The target is 2-C-methyl-D-erythritol 4-phosphate cytidylyltransferase (IspD) from Wigglesworthia glossinidia brevipalpis.

Target sequence: MINHPEIIVIFPAAGIGKRMGYKYPKQYIKIKNKTILEHSISLFIDKIYVKKILIAINKKDYWFNKLSILKNKKINIVIGGKSRTESVISALKFVSKVDWVLVHDAVRPCLHKNDLNKLLKVINISPFGAILAAPIYDTVKKSYGNFISHTIKRNKLWRALTPQLFNLKILINCLKIITSKGEIITDESSALEKCGYKLNLVHGRSDNIKITYPEDLNFANFFINNIKE

Starting antibody Fv, numbered sequentially along each chain: VH: QVQLVQSGAEVKKPGSSVKVSCKASGGTFSDYAMHWVRQAPGQGLEWIGYIFPLFGIAEYNQKFKDKATITADESTNTAYMELSSLRSEDTAVYYCARQSYRGIEHLFDYWGQGTLVTVSS VL: DIQMTQSPSTLSASVGDRVTITCSASSSISNMHWYQQKPGKAPKLLIYAASSLESGVPARFSGSGSGTEFTLTISSLQPDDFATYYCQQHNSMPYTFGQGTKVEVK

Here is the predicted structure of the unmutated complex.
């Protein structure tokens, strides 16, 4: 057996996703005969350095058990919570004997391997972790109700993407601190930021989209066609 | 289709060094371990070591740890093996081989064409 | 180190013959493979995990065995099958090969 880092990947997938207007959660919508969830996992399942994939599902999830991906030995299910943070914490209870974890959105099916590889190289230069991110090209406005408050300078602003790479012990500790304070976060990297840890930005592709609205399905269908090794 | 193309044959004097290249195409380079295997004339196959380019990890057969240095350049998808302090016994064909897996099994699924290194005075 | 010993070293056979090659490991292994090598060419994977046929390899090749004793069989030798065959353990470093079995024209 060759020597390499061992990594556990966590997919928070407990959300119901009503914004899409479908009668079932958006991660189970199919593109090219695979669910969005399956597309989002597929890049990781064949990687020798991925020890385990933990998928946090809703308690009332009726769809996951029908997926053939469940037969893969790397796939493990946990029951998630009411929030993204609770779902990640639930999965972390089953993580041991690794130094690094990845957290990836269940509805980002367009990740390129080169972006994942760039992110993972941070293991060699940081004890803390990194996120994939893309620059903001549009003018950013802060609102006051339905009015423009002001324009925010977009230089040095980035869209946070996933996967996000974290030192396991640091992530666990930071999430514990954040939840004890009752704070709500939108991604796991902000927990480390609030604890004072310096995370790297890794420039990722803008086509690593999160499927949020129905029109994103057309973009995802196009981008999935262009994913190659 | 994955293809491994090695540098051409070399003739070297004893005491010198040689650097053999192995360029990968038709697949990804960084997340597969690249191994080196030698075959002396009329002899069998002997494993030298590997590099895992993504993580920069290399490991060697103890027999070769002071003889071989294995490196990789991800920008060119090329693995290298340098042999130092060459002796006539180092005359062999040197192969690169990509490690992959089938389920839990690790194996060499693609091989380079081989590079003959001849060490003679 | 795990030593791999093949038998025979050389085997003379005719087209159509059933050919059997054996490989012994010095300790019990599970991650064992068979490769074919023709003169001047790189080895080619034939059988992985003792008995599983690699994609594109003709069905006349088969492998069997477990623990320390393994067998490669060619059910009906073809002209393309005259080559040297190697067993290999990928169980633990250093990875080791058998000394080879040359299958040659009778």

All structures and binding outcomes described here come from computation, and none has been measured.

## Design 1: VH I57Q

VH I57Q gives a large predicted loss. Ile57, in CDR-H2, rests against target Asn3, whereas the glutamine variant cannot be placed reliably on the target. A nonpolar side chain may suit this position despite its polar neighbour. The starting antibody remains the template, the design on which further changes are made.

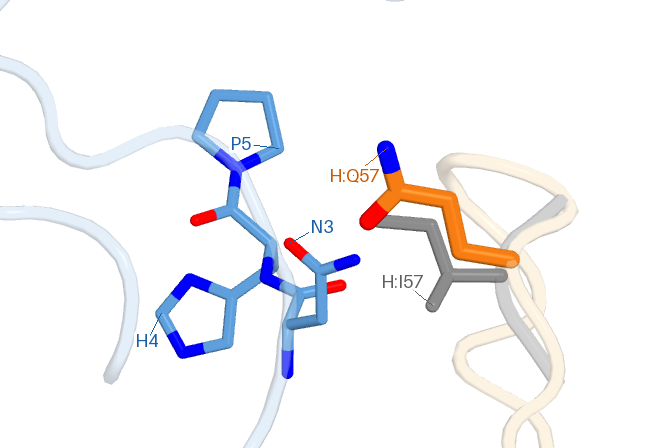
VH I57Q beside target Asn3, His4 and Pro5, with the old side chain gray, the new one orange and target residues blue. These views use one predicted model apiece and draw its polar contacts as dashes; some don't hold up in repeat predictions, and the text doesn't count them.

## Design 2: VH F52L

With VH F52L, the design ranks far lower than the template. Phe52 of CDR-H2 lies against target Ile2, His4 and Ile48. Leucine keeps the hydrophobic character without the ring, but yields no dependable model from which to explain the loss.

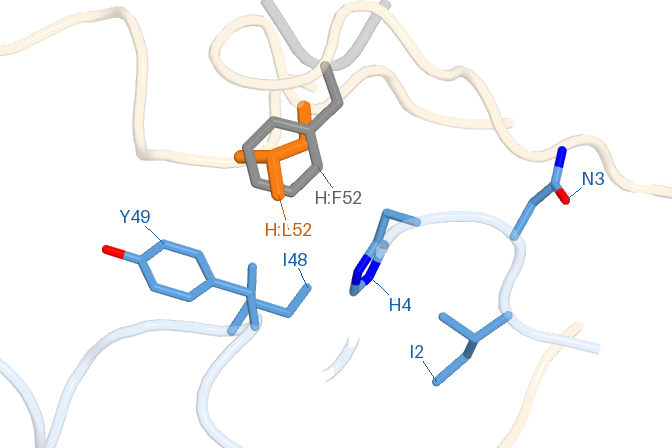
VH F52L with target Ile2, His4, Ile48 and Tyr49.

## Design 3: VH F52W

VH F52W is predicted to weaken binding greatly. No well-defined complex emerges, and phenylalanine stays. The larger indole may be difficult to fit among target Ile2, His4 and Ile48.

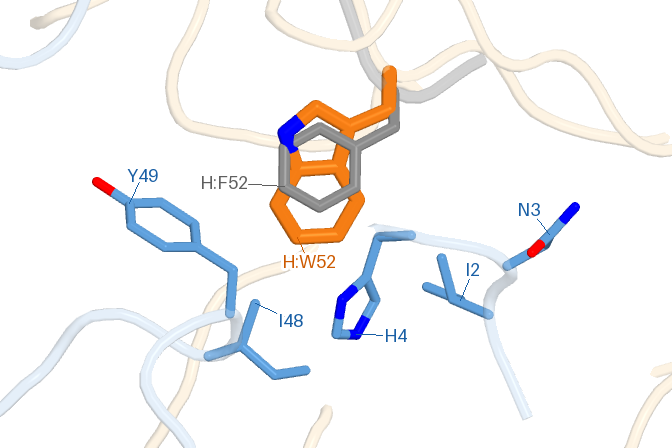
VH F52W near target Ile2, His4, Ile48 and Tyr49.

## Design 4: VH F52I

VH F52I brings a predicted gain and becomes the template. Ile52 retains target His4 and Ile48 and exchanges Ile2 for Tyr49. In CDR-H1, VH Tyr32 gains a hydrogen bond to target Asp46, and VH Ala33 meets Ile48. Meanwhile, VH Tyr50 releases target Ile2 and Asn3, and VH Phe55 leaves His4. Since leucine fares poorly in the same background, the β-branched shape, more than the smaller size, may let the loops settle toward target Asp46 and Ile48.

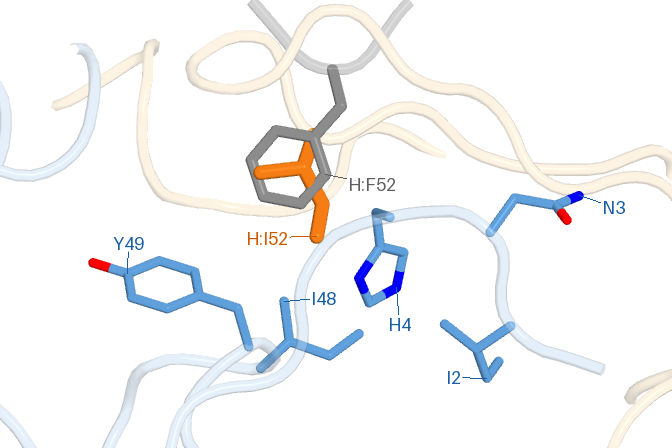
VH F52I among target Ile2, His4, Ile48 and Tyr49.

## Design 5: VH S30Y + H106W

Predicted affinity is essentially unchanged by VH S30Y + H106W, and neither change is kept. In CDR-H1, Ser30 only grazes target Asn117, while tyrosine lies against Asn117 and Lys121 and hydrogen bonds to the latter. In CDR-H3, His106 is in marginal contact with target Ile48 and Lys74, while tryptophan covers Asp46, Lys47 and Ile48. Packing is lost, however, between VH Tyr32 and target Asp46 and between VH Leu54 and target Lys121, which may offset the additions.

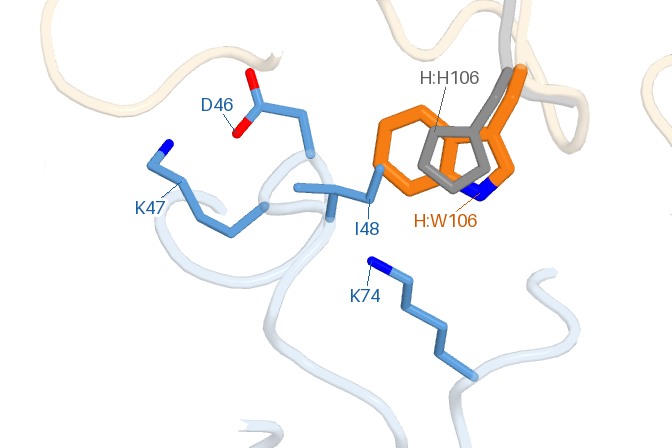
VH H106W with target Asp46, Lys47, Ile48 and Lys74.

## Design 6: VH H106E

VH H106E is predicted to destabilize the complex and is set aside. Glutamate finds no lasting partner, even with target Lys74 nearby. Although VH Tyr101 gains hydrogen bonds to the target backbone, those from VH Thr28 to target Lys113 and from VH Tyr32 to target Asp46 disappear. An unpaired charge near the hydrophobic Ile48 may be costly.

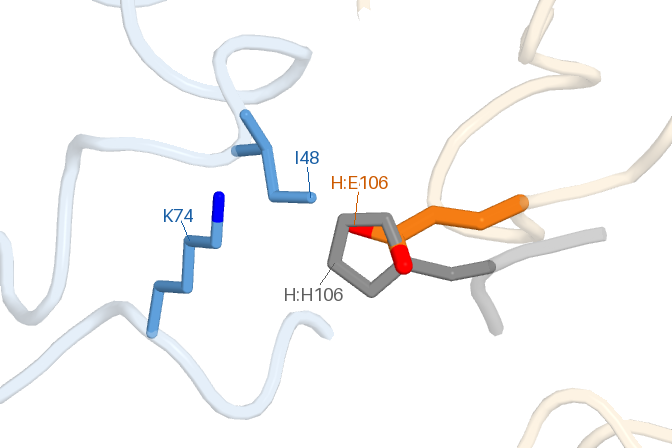
VH H106E beside target Ile48 and Lys74.

## Design 7: VH D31H + Y101M

Predicted affinity is far lower for VH D31H + Y101M, so the template stands. Asp31 of CDR-H1 forms a salt bridge with target Lys47, and Tyr101 of CDR-H3 contacts target Ile45 and Asp46 while hydrogen bonding to Asn72. The replacements remove both the negative charge and the phenol, and the binding mode becomes uncertain. Either change, or both, could be responsible.

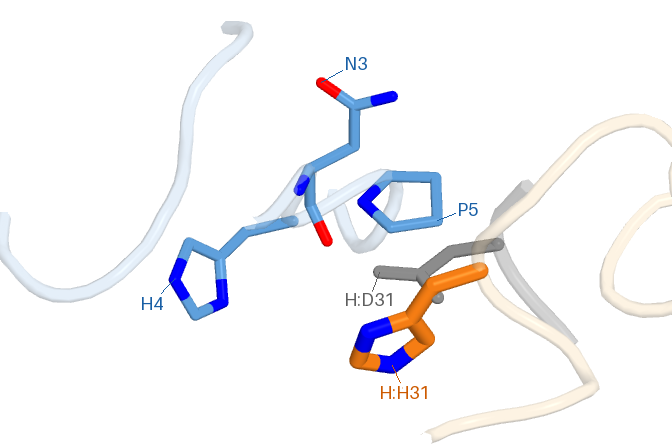
VH D31H, with the old binder laid onto the new pose, near target Asn3, His4 and Pro5.

## Design 8: VH H106Y + VL M93L

VH H106Y + VL M93L is predicted to strengthen binding, and both changes enter the template. Where histidine only skims the surface, VH Tyr106 sits against target Ile48 and hydrogen bonds to Lys74 and the backbone of Lys47. In CDR-L3, leucine makes less contact with target Ile2 than methionine does. VH Phe55 also reaches target Leu120. The contacts suggest that a ring bearing a hydroxyl suits this mixed nonpolar and polar patch, although the two changes cannot be credited separately.

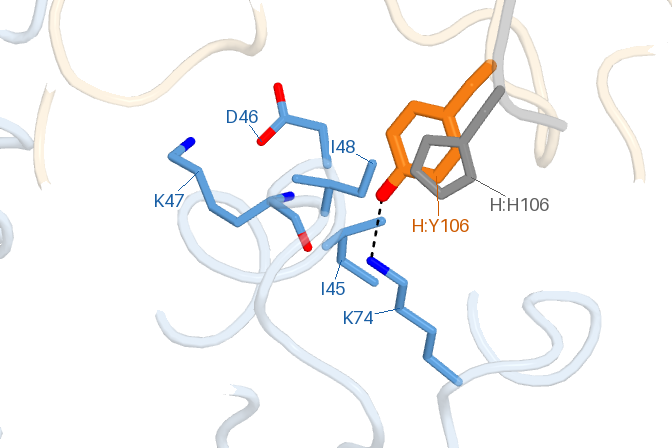
VH H106Y with target Asp46, Lys47, Ile48 and Lys74.

## Design 9: VH I52K

A large predicted loss follows VH I52K, and isoleucine is retained. The model no longer settles on a trustworthy arrangement. The space bounded by target His4, Ile48 and Tyr49 offers no acidic partner, so burying a lysine there is probably unfavorable.

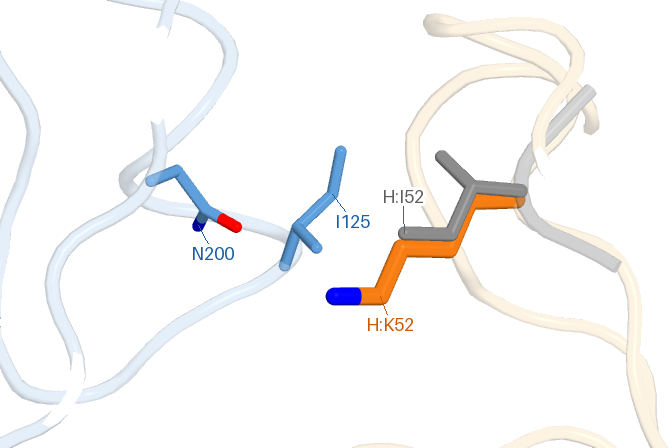
VH I52K, with the old binder laid onto the new pose, near target Ile125 and Asn200.

## Design 10: VH I57F + VL L93M

VH I57F + VL L93M ranks far lower and is not carried forward. In the template, VH Ile57 contacts target Asn3 and His4, and VL Leu93 brushes Ile2; the variant has no reliable placement. Methionine is tolerated in earlier templates, which casts suspicion on the bulky phenylalanine without isolating its effect.

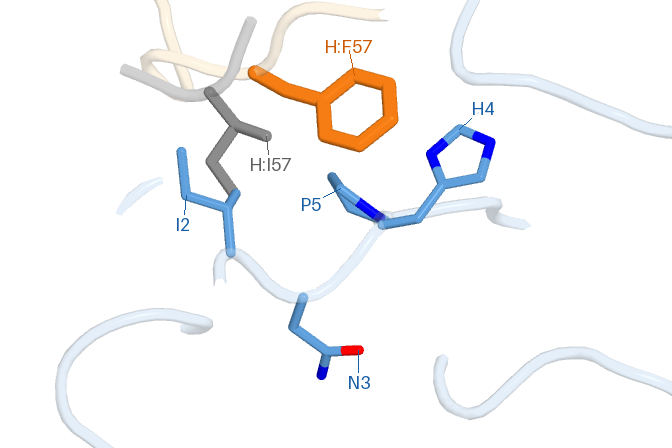
VH I57F beside target Ile2, Asn3, His4 and Pro5.

## Design 11: VH I104S

Predicted affinity is higher with VH I104S, which becomes the template. Ile104 of CDR-H3 leans on target Asn72 and Lys73. Serine keeps contact with Lys73 and adds a hydrogen bond to its backbone, while VH Tyr101 gains contact with target Lys74. A small hydroxyl side chain plausibly matches this polar loop better than a branched hydrocarbon.

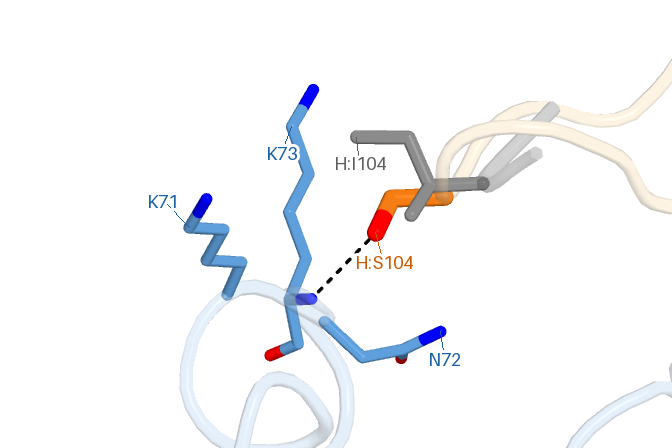
VH I104S with target Lys71, Asn72 and Lys73.

## Design 12: VH I52L

VH I52L ranks about level with the template, which keeps isoleucine. Both side chains contact target His4, Ile48 and Tyr49. With leucine, VH Ala33 loses target Ile48, but VH Tyr32 hydrogen bonds to Lys113 and VH Phe55 meets Ile123. The contrast with design 2 suggests that tolerance of leucine depends on the rest of the interface, and that β-branching is not a fixed requirement.

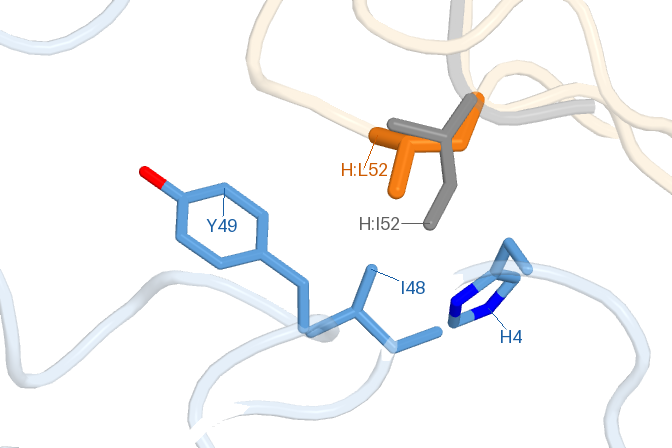
VH I52L among target His4, Ile48 and Tyr49.

## Design 13: VH Y32H + Y106E

VH Y32H + Y106E is predicted to weaken binding, so both tyrosines stay. VH His32 lacks the hydrogen bond to target Asp46, and VH Glu106 lacks those to target Lys47 and Lys74, leaving only glancing contacts. VH Tyr101 also rearranges, losing its hydrogen bond to target Asn72. The shorter side chains may lack the necessary reach, though their individual effects are unresolved.

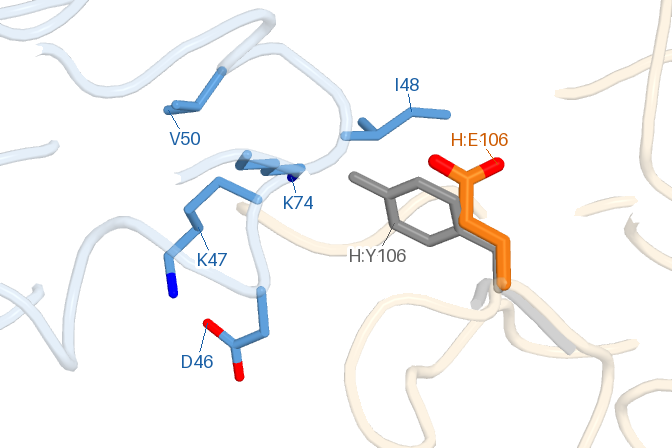
VH Y106E near target Asp46, Lys47, Ile48 and Lys74.

## Design 14: VH T28Q + D31Q

VH T28Q + D31Q is predicted to destabilize the complex severely, leaving the template unchanged. In CDR-H1, Thr28 touches target Lys113 and Asp31 pairs with target Lys47; with two glutamines, no credible binding geometry is found. As in design 7, loss of the salt bridge is a plausible cause, but a second change again accompanies it.

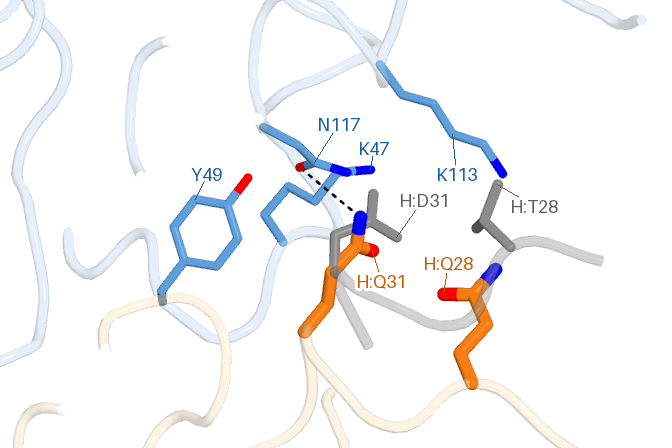
VH T28Q + D31Q with target Lys47, Tyr49, Lys113 and Asn117.

## What the predictions favor

Design 11 is the best overall. It carries VH F52I + I104S + H106Y and VL M93L, and its predicted affinity is far higher than that of the starting antibody, with a confidently modelled interface.

Final sequence: VH: QVQLVQSGAEVKKPGSSVKVSCKASGGTFSDYAMHWVRQAPGQGLEWIGYIIPLFGIAEYNQKFKDKATITADESTNTAYMELSSLRSEDTAVYYCARQSYRGSEYLFDYWGQGTLVTVSS VL: DIQMTQSPSTLSASVGDRVTITCSASSSISNMHWYQQKPGKAPKLLIYAASSLESGVPARFSGSGSGTEFTLTISSLQPDDFATYYCQQHNSLPYTFGQGTKVEVK

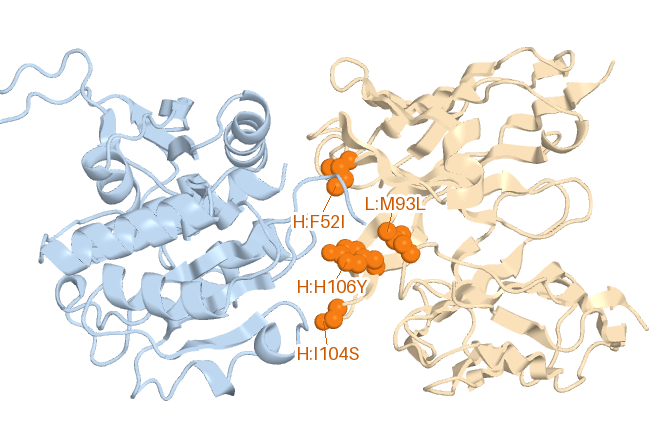
The final complex, with the target pale blue, the binder pale orange and side chains that differ from the start as orange spheres.

VH carries the modelled interface. In CDR-H2, the predictions favor an aliphatic side chain at position 52 against target His4, Ile48 and Tyr49: isoleucine, or equally leucine in the final background. Beside it, VH Ile57 meets target Asn3 and His4, while VH Leu54 and Phe55, never varied, cover target Tyr49 and Leu120.

Around this core, the favored designs offer specific polar partners. VH Asp31 pairs with target Lys47, and VH Ser104 bonds to the backbone of target Lys73. Tyrosines at VH 32, 101 and 106 combine packing with hydrogen bonds to target Asp46, Asn72 and Lys74, respectively.

The predictions disfavor lysine or tryptophan at VH 52, glutamine and possibly phenylalanine at VH 57, glutamate at VH 106, and the paired changes that remove VH Asp31. Fit and well-placed polar groups appear to count for more than added bulk.